Recognizing the HicA toxin with a nanobody

HicA is the toxin half of a bacterial toxin-antitoxin pair, and here an alphaproteobacterial HicA is the target of a nanobody. The site poses a mixed chemical problem. One part is a helix on which basic side chains alternate with greasy ones. Beside it runs a loop of small, mostly apolar residues that offers backbone more than side chains to hold. At the edge lies an acidic stretch. A binder must therefore bury apolar surface, satisfy exposed backbone and answer charge, all at once. Every verdict on binding below rests on a computed estimate of the interface, and the structures are models too; nothing here is measured.

Target, HicA toxin: MNNRHRKTLKKVFTDPVSGTIEWAAVEAMLVAAGCVVIEGEGSRVRFSYVAEGEEDRIATFHRPHPAKEAKRYQIKDARDFLTQIGLAPAEASDEAEDDTDKEAGTSEETVR

Binder, starting nanobody: QVQLQESGGGLVQAGGSLRLSCAASGNTFSIILMGWYRQAPGKEREFVASIRTNGYTKYADSVKGRFTISRDNAKNTVYLQMNSLKPEDTAVYYCAVALFGPSIGGDEYTYWGQGTQVTVSS

Numbering is sequential along each chain. In the starting model, the binder's first loop (CDR1) places Phe29, Ser30 and Ile32 on the target's helix and apolar loop. The second (CDR2) supplies Arg52, Thr53 and Asn54, which hydrogen-bond to the target, and Tyr56 and Lys58, which face its acids. The third (CDR3) inserts Phe100 among target Leu9, Met29, Ala33 and Leu87. Each variant below is compared with the parent, the best design so far.

The first variant carries R52D and Y56R, both in CDR2. With R52D and Y56R introduced, the predicted affinity of the binder for the target falls sharply, and the parent stays. In the parent, binder Arg52 hydrogen-bonds to target Tyr49 and to the backbone of Ile85, and Tyr56 rests against target Glu54. The model finds no reliable placement for the variant, so its new contacts are unknown. A likely reason is that the short, acidic Asp52 cannot replace arginine's long reach.

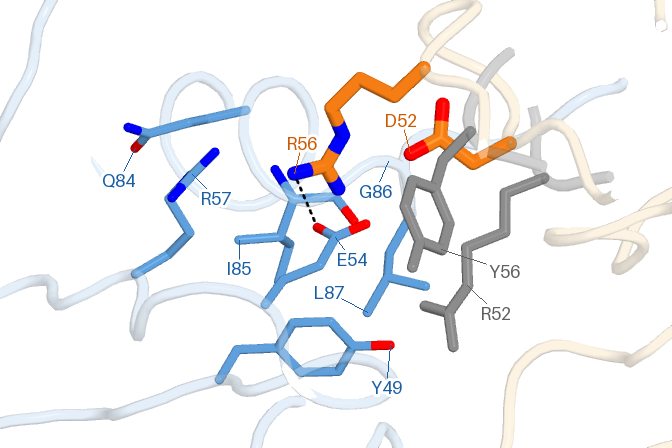
Close-up of R52D and Y56R near target Tyr49, Glu54, Ile85 and Gly86, with the old side chains gray, the new ones orange and the target's residues blue. Throughout, dashed lines are the polar contacts of just the one model drawn; some don't hold up in repeat predictions, and the text doesn't count them.

The next variant pairs I32L in CDR1 with T53L in CDR2. In our computational screen, I32L with T53L is predicted to weaken binding greatly, so the parent is kept. Binder Ile32 sits on target Leu87, while the side chain of Thr53 hydrogen-bonds to the backbone of target Ala88 and touches Pro89 and Ala90. The variant's own contacts cannot be modelled with confidence. Leucine has no hydroxyl, so the loss of the Thr53 hydrogen bond probably contributes.

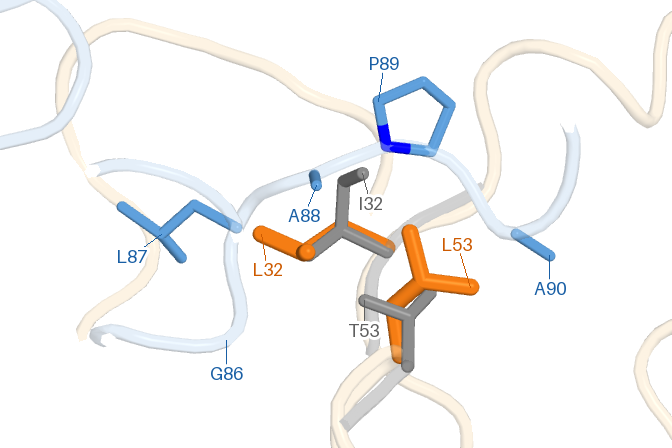
Close-up of I32L and T53L, laid onto the earlier design's pose, near target Leu87, Ala88, Pro89 and Ala90.

R52G and K58R come together in CDR2. If I had to sum up R52G with K58R in a word, it'd be worse, and by prediction far worse; the parent is unchanged. Arg52 makes the hydrogen bonds already described, and binder Lys58 forms a salt bridge with target Glu52. No dependable pose emerges for the variant. Since K58R keeps the positive charge, the likelier loss is at position 52, where glycine has no side chain to bond with, though the two edits are not separated.

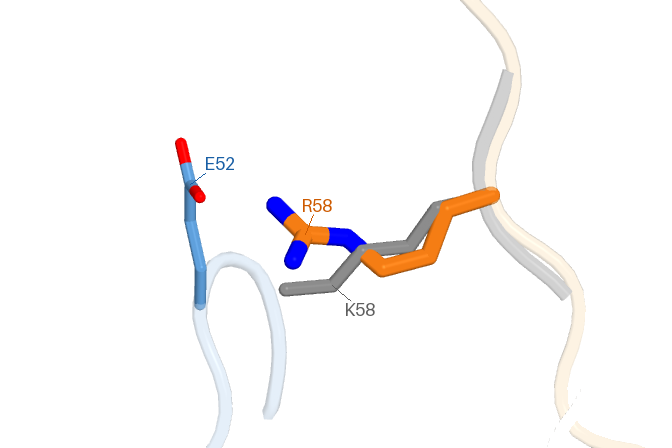
Close-up of K58R, laid onto the earlier design's pose, near target Glu52.

Another variant combines K58F in CDR2 with L99S in CDR3. With K58F and L99S introduced, the predicted affinity of the binder for the target drops steeply, and neither edit is carried forward. In the parent, Lys58 pairs with target Glu52, and Leu99 lies against target Arg6. The variant's placement is too uncertain to read. Phenylalanine has no charge with which to answer Glu52, which may explain part of the loss; the share due to L99S is unknown.

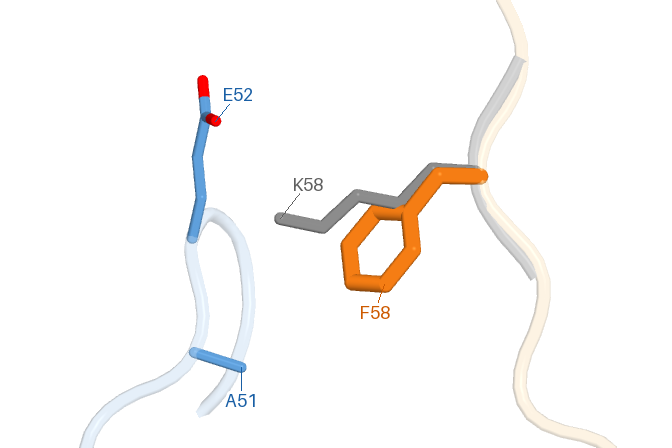
Close-up of K58F, laid onto the earlier design's pose, near target Ala51 and Glu52.

I32A and T53S trim two side chains at once. In our computational screen, I32A with T53S is predicted to weaken binding by a wide margin, and the parent remains. Ile32 covers target Leu87; Thr53 holds the backbone of target Ala88 and touches its neighbors. The modelled pose of the variant is not trustworthy. Serine keeps a hydroxyl, so a lost hydrogen bond need not be the cause; the smaller apolar surface of both new side chains is a plausible one.

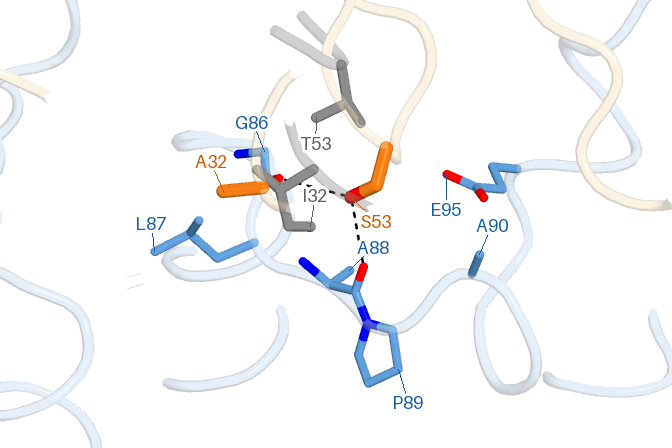
Close-up of I32A and T53S near target Leu87, Ala88, Pro89 and Ala90.

In CDR3, F100Y is tried with I104V. If I had to sum up F100Y with I104V in a word, it'd be worse, again far worse by prediction, and the parent holds its place. Binder Phe100 contacts target Leu9, Met29, Ala33 and Leu87, and its backbone hydrogen-bonds to Arg6. Ile104 only grazes Leu87. What the variant touches instead is unclear. Tyrosine would bring a polar hydroxyl into apolar surroundings, which is a probable cost.

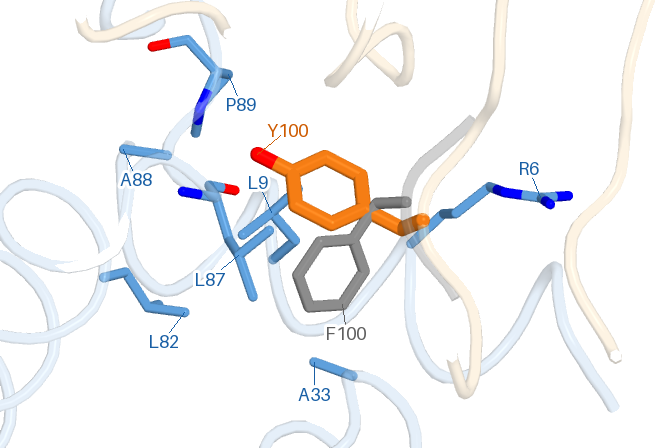
Close-up of F100Y, laid onto the earlier design's pose, near target Arg6, Leu9, Ala33 and Leu87.

F29I and S30T are neighboring edits in CDR1. With F29I and S30T introduced, the predicted affinity of the binder for the target falls heavily, leaving the parent in place. Phe29 touches target Leu9, Lys10, Pro89 and Ser93, and Ser30 meets Arg6. The variant yields no settled pose. Isoleucine is smaller than phenylalanine and not aromatic, so it probably covers less of that surface, but the effect of S30T is not isolated.

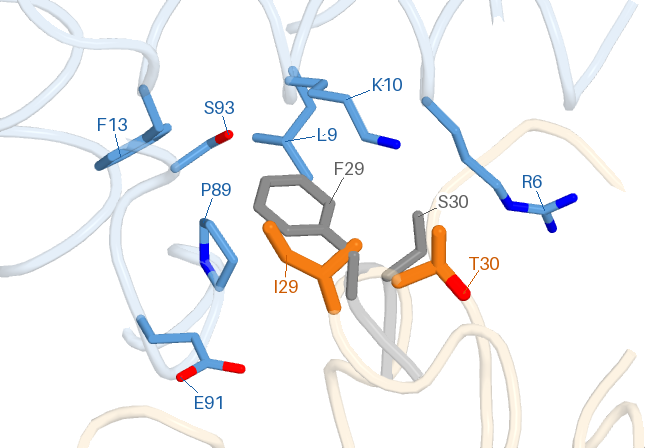
Close-up of F29I and S30T, laid onto the earlier design's pose, near target Arg6, Leu9, Lys10, Pro89 and Ser93.

N54S in CDR2 is joined by G105D in CDR3. In our computational screen, N54S with G105D is predicted to weaken binding severely, and the parent stands. The side chain of Asn54 hydrogen-bonds to the backbone of target Gln84 and rests on Gly86, whereas Gly105 has no steady contact in this parent. The new arrangement cannot be resolved. Serine is shorter than asparagine and may fall short of that backbone, though G105D also adds a charge.

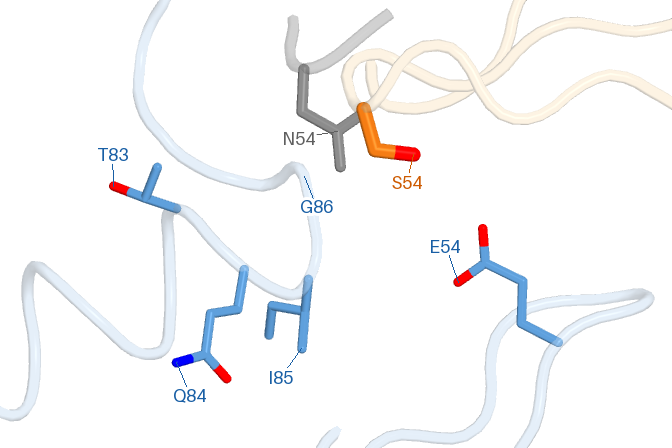
Close-up of N54S near target Glu54, Thr83, Gln84, Ile85 and Gly86.

I32Y and R52E change CDR1 and CDR2 together. If I had to sum up I32Y with R52E in a word, it'd be worse, plainly so by prediction, and the parent is retained. Ile32 sits on target Leu87, and Arg52 hydrogen-bonds to Tyr49 and the backbone of Ile85. The variant's contacts remain undetermined. Glutamate reverses the charge at position 52, a likely source of trouble, while the bulkier, more polar tyrosine at 32 could add to it.

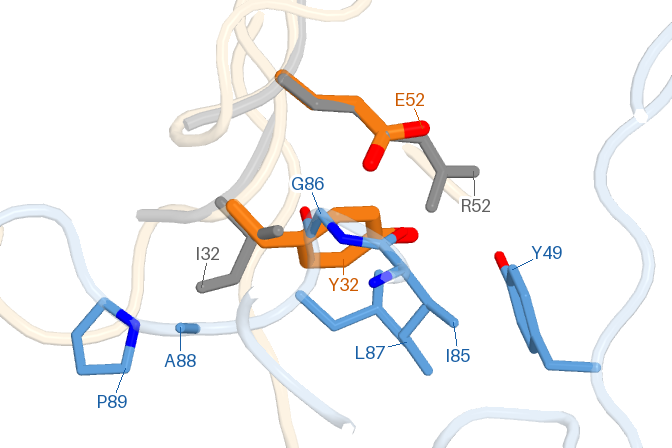
Close-up of I32Y and R52E, laid onto the earlier design's pose, near target Tyr49, Ile85, Gly86 and Leu87.

S30N in CDR1 accompanies I104T in CDR3. With S30N and I104T introduced, the predicted affinity of the binder for the target falls by a large amount, and the parent is kept. Ser30 touches only target Arg6, and Ile104 has a faint contact with Leu87. No credible pose shows what replaces them. These modest contacts do not explain so large a drop.

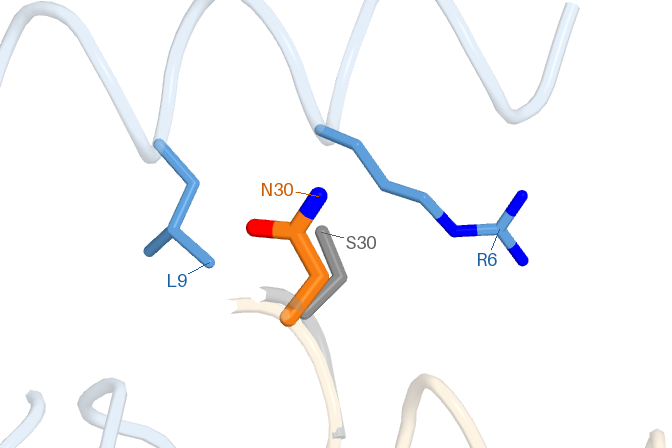
Close-up of S30N, laid onto the earlier design's pose, near target Arg6 and Leu9.

Y56N in CDR2 is combined with F100L in CDR3. In our computational screen, Y56N with F100L is predicted to weaken binding strongly, so the parent does not change. Tyr56 lies against target Glu54; Phe100 fills the apolar setting of Leu9, Met29, Ala33 and Leu87. The variant's pose is too doubtful to interpret. Leucine is still apolar but smaller than phenylalanine, so poorer filling at position 100 is a reasonable inference.

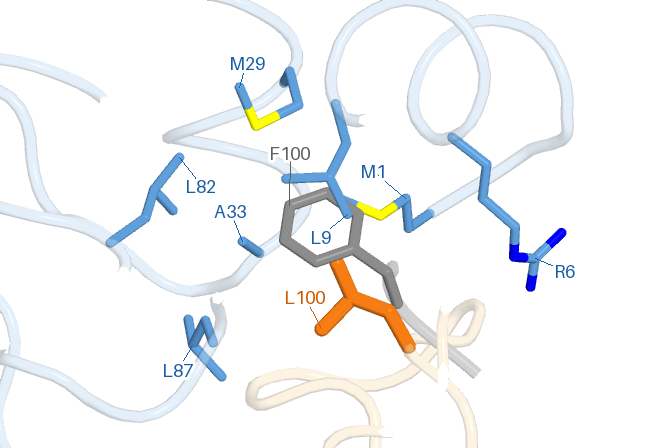
Close-up of F100L near target Arg6, Leu9, Met29, Ala33 and Leu87.

I32V and Y56F are both conservative edits. If I had to sum up I32V with Y56F in a word, it'd be neutral, since predicted binding stays about the same; the parent is not replaced. Here the pose is clear. Val32 still covers target Leu87, and Phe56 still rests against target Glu54. The preserved contacts fit the result, and they suggest that the tyrosine's hydroxyl matters little at position 56.

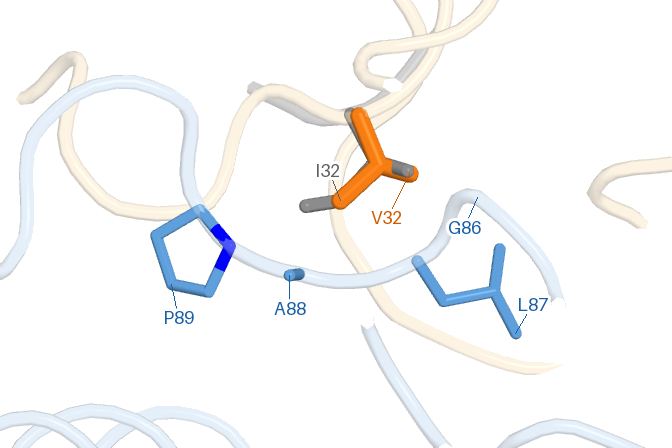
Close-up of I32V near target Gly86, Leu87, Ala88 and Pro89.

S30F in CDR1 is tried with P102A in CDR3. With S30F and P102A introduced, the predicted affinity of the binder for the target rises greatly, and this variant becomes the new parent. Ser30 touched only target Arg6; Phe30 meets Arg6, Leu9 and Lys10. Pro102 had rested on target Asn2, a contact Ala102 does not keep, and Phe29 gives up Leu9. The larger aromatic surface at position 30 probably accounts for much of the gain, though P102A is not tested apart from it.

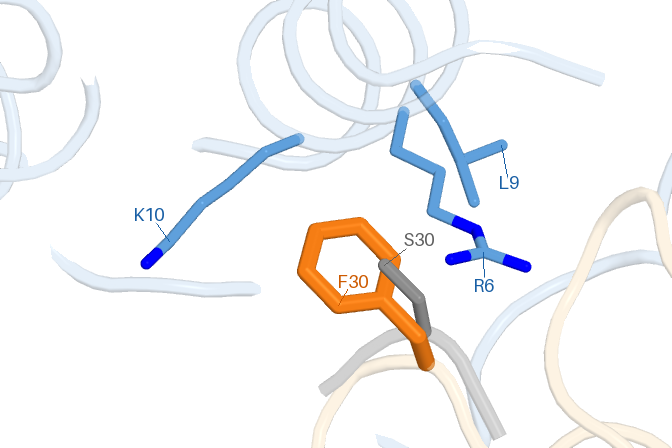
Close-up of S30F near target Arg6, Leu9 and Lys10.

Starting from that parent, F30E is paired with N54W. In our computational screen, F30E with N54W is predicted to weaken binding drastically, so Phe30 and Asn54 remain. Phe30 covers target Arg6, Leu9 and Lys10, and the Asn54 side chain now hydrogen-bonds to the backbone of both Thr83 and Gln84. The variant has no reliable pose. Glutamate could attract the basic residues but gives up the aromatic surface, and tryptophan replaces a compact amide with bulk; either may be at fault.

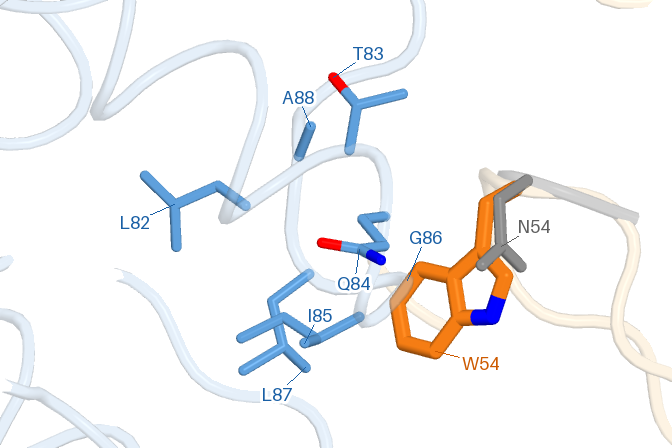
Close-up of N54W, laid onto the earlier design's pose, near target Thr83, Gln84, Ile85 and Gly86.

I32V returns, now with Y56K. If I had to sum up I32V with Y56K in a word, it'd be better, by a plain predicted margin, and both edits enter the parent. Val32 keeps target Leu87 but loses a contact with Ala88. Lys56 forms a salt bridge with target Glu54, where tyrosine had only rested. Elsewhere, binder Arg52 gains a hydrogen bond to the backbone of Gly86, Asn54 touches Thr83 and Ile104 reaches Gly34. Opposite charge at position 56 is the likeliest reason, since I32V with Y56F changed little in the earlier parent.

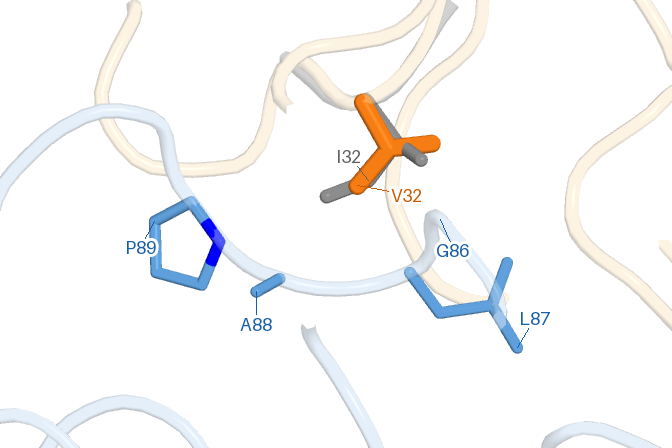
Close-up of I32V near target Gly86, Leu87, Ala88 and Pro89.

Two CDR3 edits follow, G105T and T110D. With G105T and T110D introduced, the predicted affinity of the binder for the target holds about steady, and the parent is kept. In this parent, the backbone of Gly105 hydrogen-bonds to the backbone of target Ala33 and to Tyr49. Thr105 loses both bonds, and Ile104 loses Gly34. Asp110 gains only a glancing contact with Arg6. The contacts alone do not explain why so little changes.

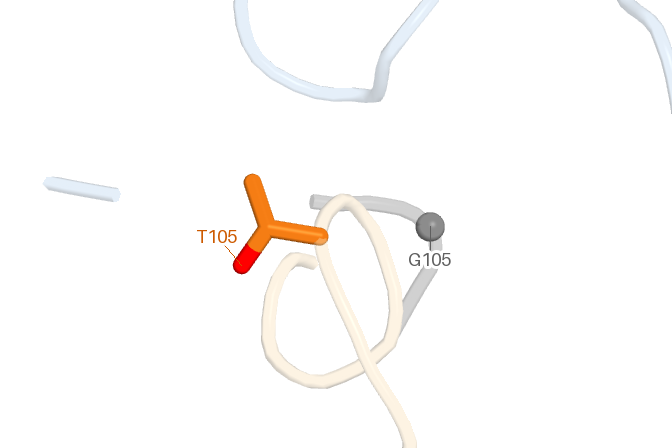
Close-up of G105T, with the old binder laid onto the new pose; no target residue is close enough to be drawn.

G105T appears again, this time with T57A in CDR2. In our computational screen, G105T with T57A is predicted to weaken binding plainly, and the parent stays. Thr105 again lacks the two backbone hydrogen bonds. Position 57 has no steady target contact before or after. Arg52 exchanges its bond to the Gly86 backbone for one to Ile85, while Thr53 loses Pro89 and Asn54 loses Thr83. These scattered losses fit the decline, but they do not show which edit drives it.

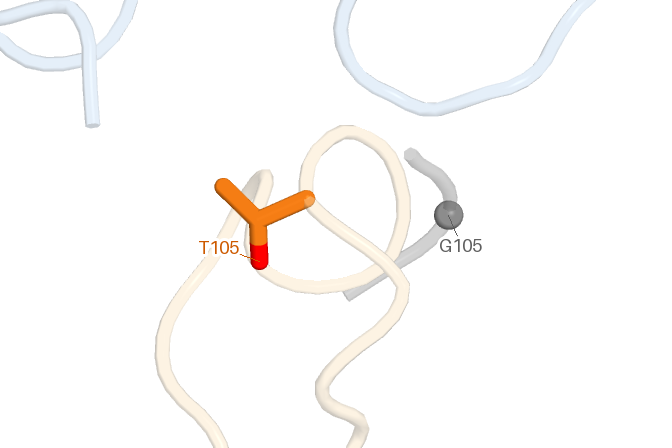
Close-up of G105T, with the old binder laid onto the new pose; no target residue is close enough to be drawn.

No variant remains to be told. The best design is the parent that carries S30F, P102A, I32V and Y56K, and it is predicted to bind far better than the starting nanobody.

Best design: QVQLQESGGGLVQAGGSLRLSCAASGNTFFIVLMGWYRQAPGKEREFVASIRTNGKTKYADSVKGRFTISRDNAKNTVYLQMNSLKPEDTAVYYCAVALFGASIGGDEYTYWGQGTQVTVSS

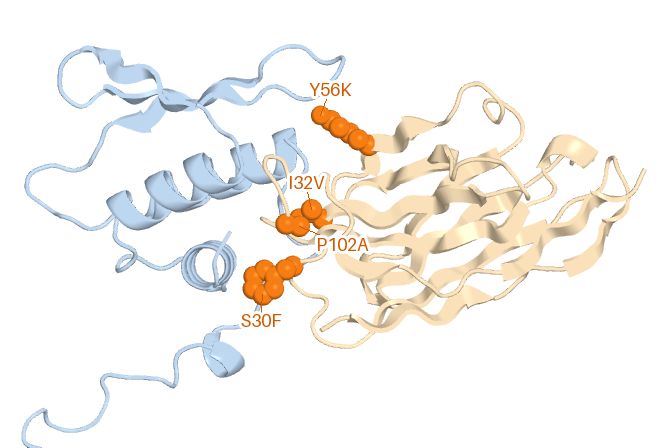
The whole complex, target pale blue and binder pale orange, with the side chains that differ from the start shown as orange spheres.

What does this target want from a binder? Against the helix, the predictions favor aromatic surface: phenylalanine at binder positions 29 and 30, over target Leu9, Lys10 and neighboring residues, and phenylalanine at 100, among Leu9, Met29, Ala33 and Leu87. Both tyrosine and leucine at 100 appear in much weaker variants, each with a second edit. At 32, a medium-sized branched apolar residue, isoleucine or valine, suits Leu87; leucine, alanine and tyrosine all appear in losing pairs.

Along the target's 83 to 90 loop, the predictions favor keeping Arg52, Thr53 and Asn54, whose side chains hydrogen-bond to exposed backbone. Every replacement tried at these positions belongs to a weaker variant, including both acids at 52, though always beside another edit. Toward the acidic edge, they favor lysine at 56 to pair with Glu54. Arginine there fails only in company with R52D, so it is not ruled out. Lysine at 58, paired with Glu52, is also worth keeping, although K58R was never tested alone. Glycine at 105 is the cautious choice, as threonine is neutral in one pairing and worse in another.

The edits to avoid, then, are those that shrink or polarize the apolar contacts, remove the side chains that hold the loop's backbone, or place an acid at 52. All of this is what the models expect, and only experiment can show whether any of these nanobodies binds.